# Fitting a nanobody to a DUF3912 domain-containing protein

This site on a DUF3912 domain-containing protein posed a mixed chemical problem: a strand edge offering backbone hydrogen bonds, flanked by aromatic side chains and basic loop residues. A binder had to cover the nonpolar surface without leaving polar groups buried and unpaired. All structures and outcomes here were computed, not measured.

Target sequence: MLNFDITGQKAYVKDGPHRNQIGIIKRDSAENSAKYVIVIDGMDIDIELKDIVLIDVDVRQFHDWCEEQGYL

Starting nanobody: EVQLVESGGRLVRTGGSLRLSCAASGLTYGDHEMSWFRQAPGKEREVVADISESGSETWHADFVKGRFTISRDNAKNTVYLQMNSLKPEDTAVYYCARLMREGVVSYVHWGQGTQVTVSS

Computed backbone of the complex, before any changes:
């Protein structure tokens, strides 16, 4: 698998004050950031990996990406 | 491959009631959270309700609260959405969804959808 990333993918928020809201995953643009944000109604909201639920992904590509990142 | 099959969608009048069902072939639902989504024409898909693996915990979106109820019968591998006091705004394709975990990050396994149409 080459170049798959969850950035740009639709997701919903698993838990917290934005639970079940849907947005687009983006990498945080802040310096030193390995973090993700979810963009909901034009707002960048910090999100932890455990709270990301991807809506429309190719399961094989997603699995390979998780393995490459060490998230399995 | 596992299929989630929704049923029960049809045309009903404003104020009416409808029960949707979602059954899985070859799987036990009790090991997964389940949810209902909907997508109206020209709109984005939205979460309607979800239910824990055991059925002991549920969540409903504010726009359906008090009108819709999610439930599950794990012996029948079936999840339900009881929809009461239906409004034309509830017109949408309703999707059953199974939460899948892939290590740290999760994804959704979709059903095929069932059409609900609420007429004035």
């Amino acid at each position: 698998m080459l170049n798959f990333d969850i950035t740009g993918q639709k997701a919903y928020v698993k838990d917290g004050p934005h639970r079940n809201q849907i947005g687009i995953i983006k990498r945080d643009s802040a310096e030193n950031s390995a973090k993700y944000v979810i963009v909901i109604d034009g707002m960048d909201i910090d999100i932890e990996l455990k709270d990301i639920v991807l809506i429309d992904v190719d399961v094989r590509q997603f699995h390979d990406w998780c393995e490459e990142q060490g998230y399995l | 491959e596992v299929q989630l099959v929704e049923s029960g969608g049809r045309l009903v009048r404003t104020g009416g009631s409808l029960r949707l069902s979602c059954a899985a072939s070859g799987l036990t639902y009790g090991d997964h959270e389940m949810s209902w989504f909907r997508q109206a024409p020209g709109k984005e898909r939205e979460v309607v309700a979800d239910i824990s693996e055991s059925g002991s915990e549920t969540w409903h979106a504010d726009f359906v609260k008090g009108r819709f109820t999610i439930s599950r019968d794990n012996a029948k591998n079936t999840v339900y959405l009881q929809m009461n006091s239906l409004k034309p705004e509830d017109t949408a394709v309703y999707y059953c969804a199974r939460l899948m975990r892939e290590g740290v990050v999760s994804y959704v396994h979709w059903g095929q959808g069932t059409q609900v149409t609420v007429s004035s």

Numbering runs sequentially along each chain, not by an antibody scheme. Each variant was built on and compared with the incumbent, the best design up to that point.

## The strand edge and the basic loop

The first variant was E33K + L99K + Y107I. Glu33 in CDR1 had formed a salt bridge with target Lys14. In CDR3, Leu99 had touched target Lys14 and Val53, and Tyr107 target Leu54, Val59 and Phe62. Predicted affinity fell sharply. Ile107 kept its neighbours, but Lys33 found no steady partner, Lys99 retained only Val53, and binder Asp50 lost its salt bridge to target Arg19. Repulsion near Lys14 was a plausible cause, though no replacement was isolated.

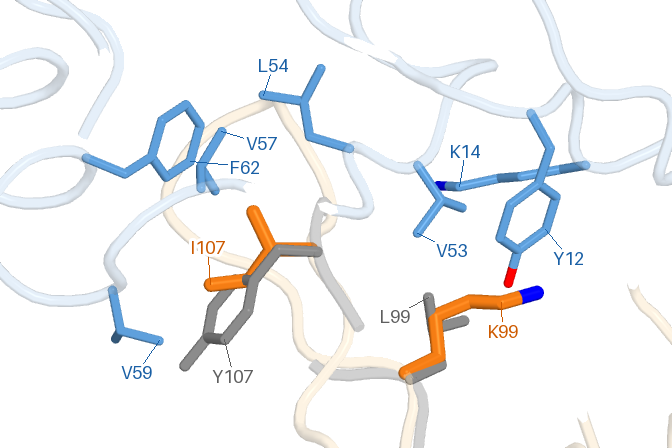
Y107I and L99K near target Lys14, Val53 and Phe62, with old side chains gray, new ones orange and target residues blue. The close-ups each come from a single predicted structure, whose polar contacts are dashed; a bond that most other predictions lack is treated as absent in the text.

V108P replaced a CDR3 valine that lay against target Tyr12 and Ile55 and shared a backbone hydrogen bond with Leu54. The modelled interface deteriorated severely. That bond and the Tyr12 contact vanished, as did binder Val104's backbone bond to target Tyr71. Proline lacks an amide hydrogen, which probably disrupted the strand pairing.

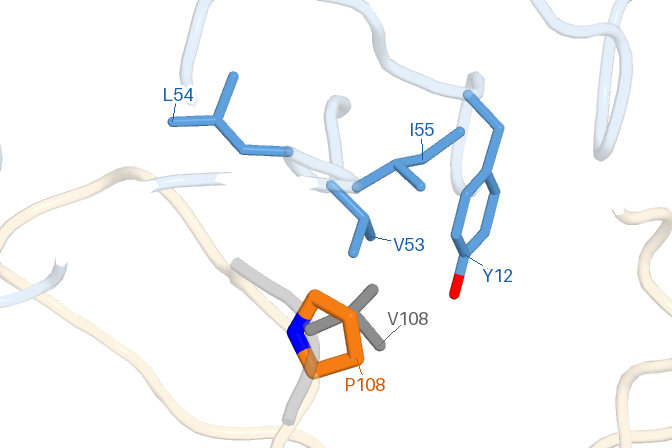
V108P beside target Tyr12, Leu54 and Ile55.

In CDR2, W59E replaced a tryptophan resting against target Arg19 and Asn20. Predicted binding was reduced. Glu59 touched only Arg19 and formed no salt bridge, suggesting that the ring's coverage was worth more than a complementary charge.

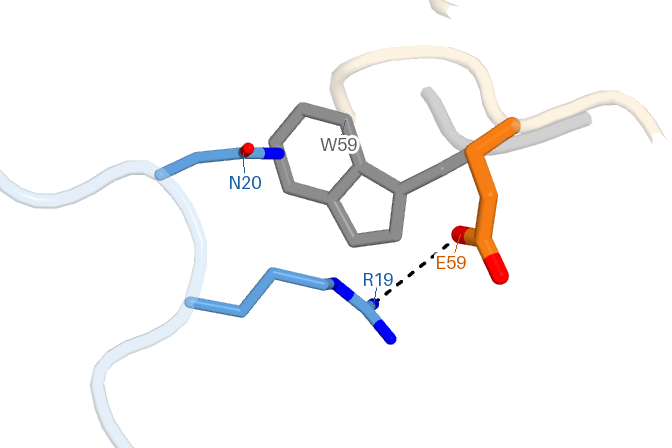
W59E beside target Arg19 and Asn20.

V108Q put an amide in place of the valine touching target Tyr12 and Ile55. It was predicted to be deleterious. Gln108 kept the backbone bond, hydrogen-bonded to Tyr12 and reached target Val53, but left Ile55. The polar bond apparently did not repay the lost nonpolar fit.

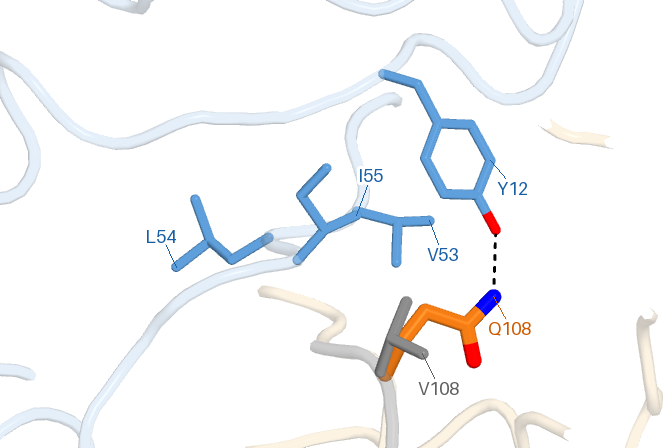
V108Q among target Tyr12, Val53 and Ile55.

L99T + V104W + Y107I changed the leucine by target Lys14 and Val53, the CDR3 valine by target Leu49 and Tyr71, and the tyrosine by target Leu54, Val59 and Phe62. Predicted affinity fell. Thr99 lost Lys14 and Trp104 lost the backbone bond to Tyr71, while Ile107 kept the same partners. Either loss could have contributed.

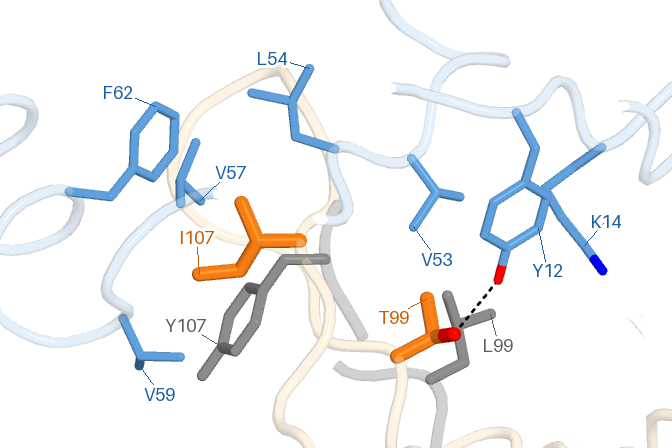
Y107I and L99T with target Lys14, Val53, Val59 and Phe62.

## CDR3 against the target's C-terminal helix and tail

V104I slightly enlarged the valine that touched target Leu49 and bonded to the Tyr71 backbone. Predicted binding was essentially unchanged, and the incumbent stayed. Ile104 gave up Leu49 but kept its contact and bond with Tyr71, which may have mattered more.

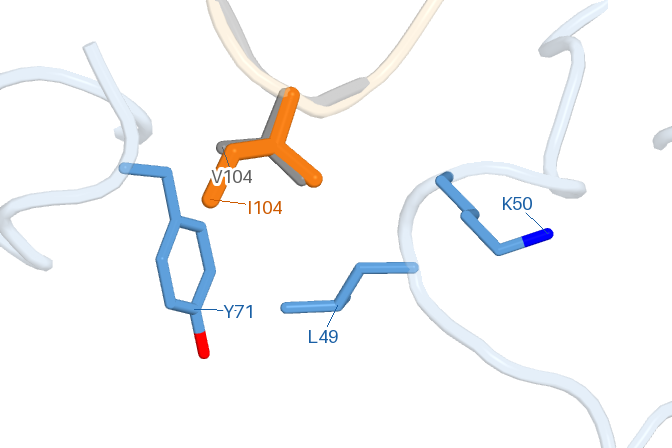
V104I near target Leu49 and Tyr71.

E102F replaced a CDR3 glutamate that lay along target Phe62, His63, Cys66 and Leu72 and hydrogen-bonded to His63. The replacement was predicted to be neutral and was not kept. Phe102 covered the same residues without the hydrogen bond, so a charge seemed dispensable here.

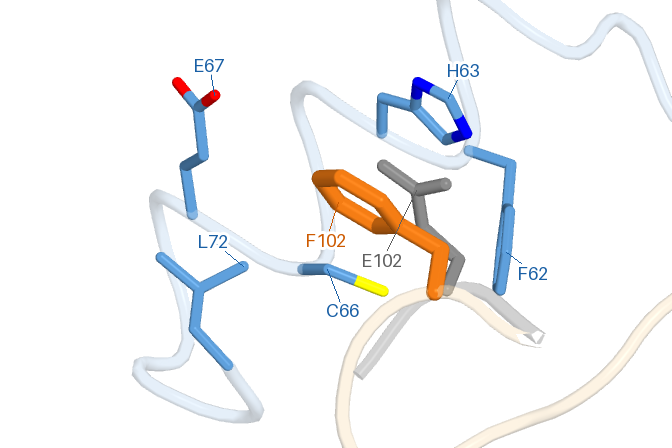
E102F against target Phe62, His63, Cys66 and Leu72.

L99I + E102D + V108I altered the leucine by target Lys14 and Val53, the glutamate on the helix, and the valine by target Tyr12 and Ile55. The modelled interface deteriorated. Ile99 lost Lys14 and Asp102 reached only target His63, although Ile108 added Val53 and binder Arg45 gained a salt bridge to target Asp56. Shorter reach at 99 or 102 may have outweighed those gains.

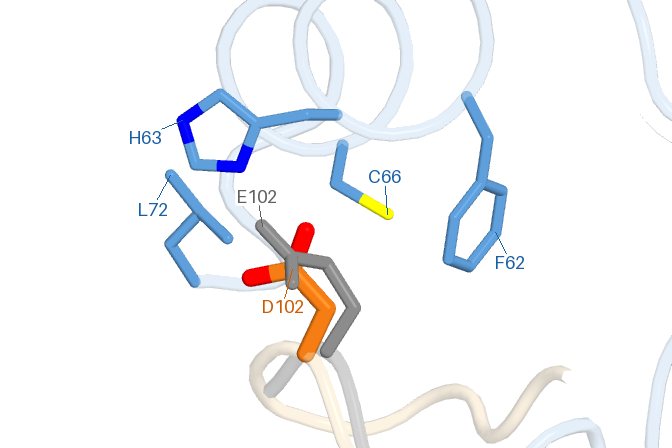
E102D near target Phe62, His63 and Cys66.

## The middle of CDR3 and its flanks

V105L + S106Y + Y107F changed consecutive CDR3 residues. Val105 had touched target Leu49, Ile52, Leu54 and Phe62. Ser106 had met target Val53 and paired with the backbone of Ile52 and Leu54, while Tyr107 had rested on target Leu54, Val59 and Phe62. Predicted affinity rose, and this variant became the incumbent.

Leu105 kept Leu49 and Phe62 and now reached target Trp65 and Tyr71. Tyr106 preserved the backbone pairing while adding target Lys14 and Lys50, and Phe107 kept the old ring's partners. Fuller coverage around an intact strand probably helped, but the credit belonged to the set.

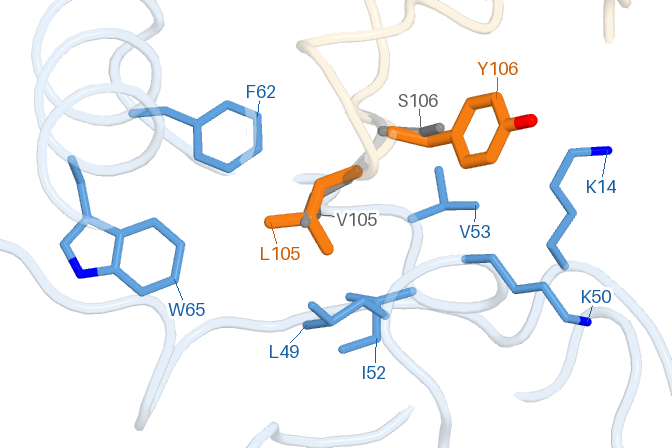
V105L and S106Y among target Lys14, Leu49, Lys50, Phe62 and Trp65.

L99N replaced a leucine that, in the new incumbent, touched target Val53. Predicted binding was reduced. Asn99 kept Val53 and hydrogen-bonded to target Tyr12, while binder Tyr106 lost target Lys50. Stripping water from the amide may have cost more than its bond returned.

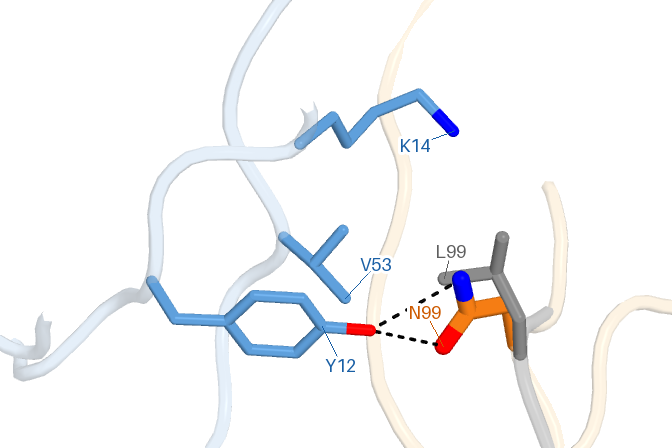
L99N beside target Tyr12, Lys14 and Val53.

With L105P, proline took the place of the leucine among target Leu49, Phe62, Trp65 and Tyr71. This was predicted to be strongly deleterious. Pro105 still had ample nonpolar company but left Tyr71, and binder Glu102 lost target Phe62 and His63. Proline's restricted backbone probably reshaped the loop.

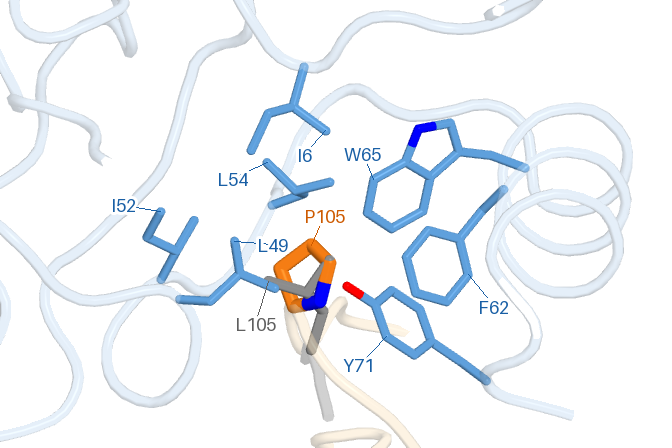
L105P among target Leu49, Phe62, Trp65 and Tyr71.

E102L + Y106S + V108P changed the glutamate bonded to target His63, the tyrosine over target Lys14, Lys50 and Val53, and the valine paired with target Leu54. Predicted affinity fell steeply. Leu102 kept its neighbours without the hydrogen bond, Ser106 lost the lysines and its backbone bond to target Ile52, and Pro108 lost its bond to Leu54. Given its earlier effect alone, proline was the likeliest cause.

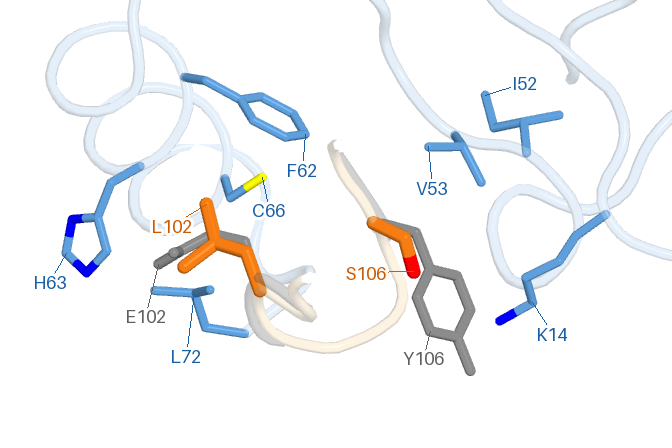
E102L and Y106S with target Lys14, Ile52, Phe62 and His63.

E102S shortened the side chain spanning target Phe62, His63, Cys66 and Leu72. The modelled interface deteriorated. Ser102 touched only Phe62. Since phenylalanine had been tolerated, reach across the helix appeared to matter more than charge.

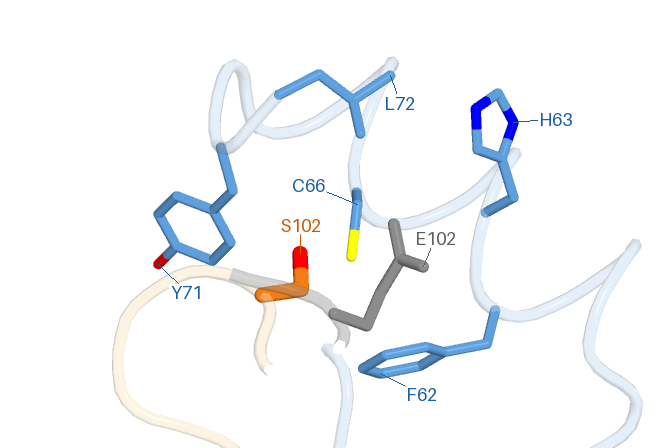
E102S near target Phe62, His63, Cys66 and Leu72.

## The CDR3 strand from 104 to 108

V108N exchanged the valine against target Tyr12 and Ile55 for a small amide. Predicted binding was greatly reduced. The binder could not be placed reliably, leaving no contacts to interpret, though the result agreed with glutamine's in suggesting a nonpolar preference.

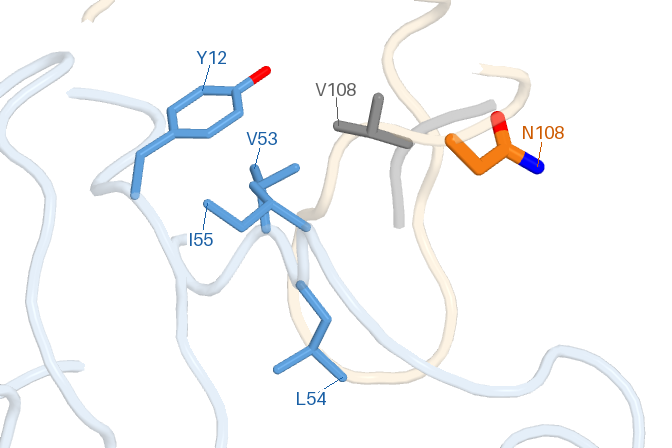
V108N, laid onto the earlier design's pose, near target Tyr12, Leu54 and Ile55.

V104F put a ring where valine had touched target Tyr71 and bonded to its backbone. It was predicted to be deleterious. Phe104 lost both interactions and met target Leu2 instead. Tryptophan had also lost that bond, so aromatic side chains may have been too bulky to preserve it.

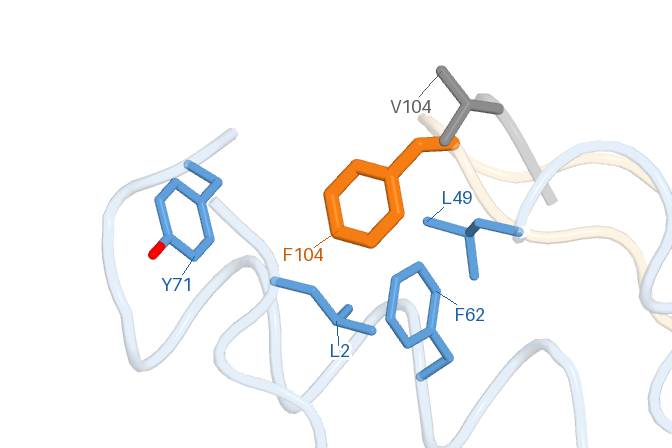
V104F with target Leu2, Leu49 and Tyr71.

L105V + Y106S + V108A trimmed the leucine reaching target Trp65, the tyrosine over target Lys14 and Lys50, and the valine by target Tyr12. The modelled interface deteriorated badly. All those contacts disappeared, along with position 106's backbone bond to target Ile52. The losses probably added up, but their shares could not be separated.

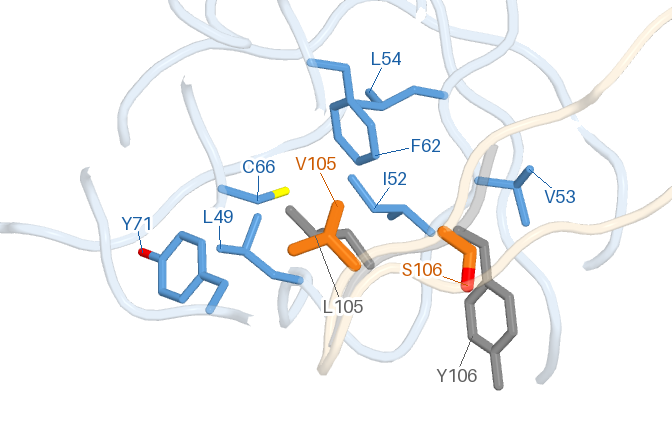
L105V and Y106S among target Leu49, Ile52, Val53 and Phe62.

F107R placed a charged side chain where phenylalanine had touched target Leu54, Val59 and Phe62. Predicted binding was improved, making this the incumbent. Arg107 kept Val59 and Phe62 but lost Leu54, and binder Glu102 lost target Leu72. With no new salt bridge at 107, the contacts did not explain the gain. Arginine's aliphatic stem may have supplied enough contact while its charge stayed solvated.

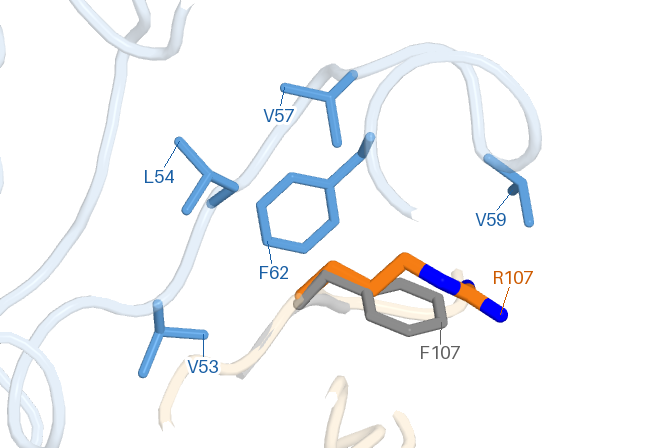
F107R beside target Leu54, Val59 and Phe62.

## The whole interface

The best design carried V105L + S106Y + Y107R, and its predicted binding was greatly improved over the start.

Final sequence: EVQLVESGGRLVRTGGSLRLSCAASGLTYGDHEMSWFRQAPGKEREVVADISESGSETWHADFVKGRFTISRDNAKNTVYLQMNSLKPEDTAVYYCARLMREGVLYRVHWGQGTQVTVSS

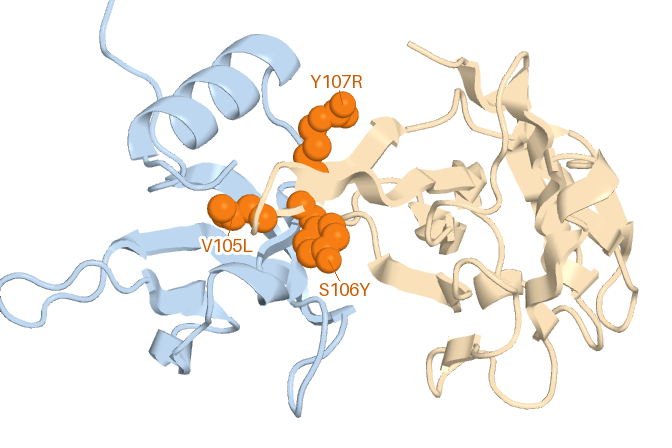
The final complex, with the target pale blue, the binder pale orange and side chains that differ from the start as orange spheres.

The predictions favored a CDR3 that paired with the target's strand, with binder positions 106 and 108 bonding to the backbone at target Ile52 and Leu54. Around that pairing, they favored Leu105 among the target's aromatics together with Tyr106 over target Lys14 and Val53, although neither was introduced alone. Position 107 did better with arginine than phenylalanine. Elsewhere in CDR3, they preferred valine at 108, leucine at 99, valine or isoleucine at 104, and a residue at 102 long enough to lie across the helix, such as glutamate or phenylalanine.

Outside CDR3, they favored keeping binder Trp59 over target Arg19 and Asn20. The best design also retained salt bridges from binder Glu33 and Asp50 to target Lys14 and Arg19, respectively.

The predictions argued against proline at 105 or 108, amides at 99 or 108, an aromatic at 104, a short side chain at 102 and, less certainly, lysines near target Lys14. New side-chain hydrogen bonds to target Tyr12 did not make up for replacing a well-fitted nonpolar residue.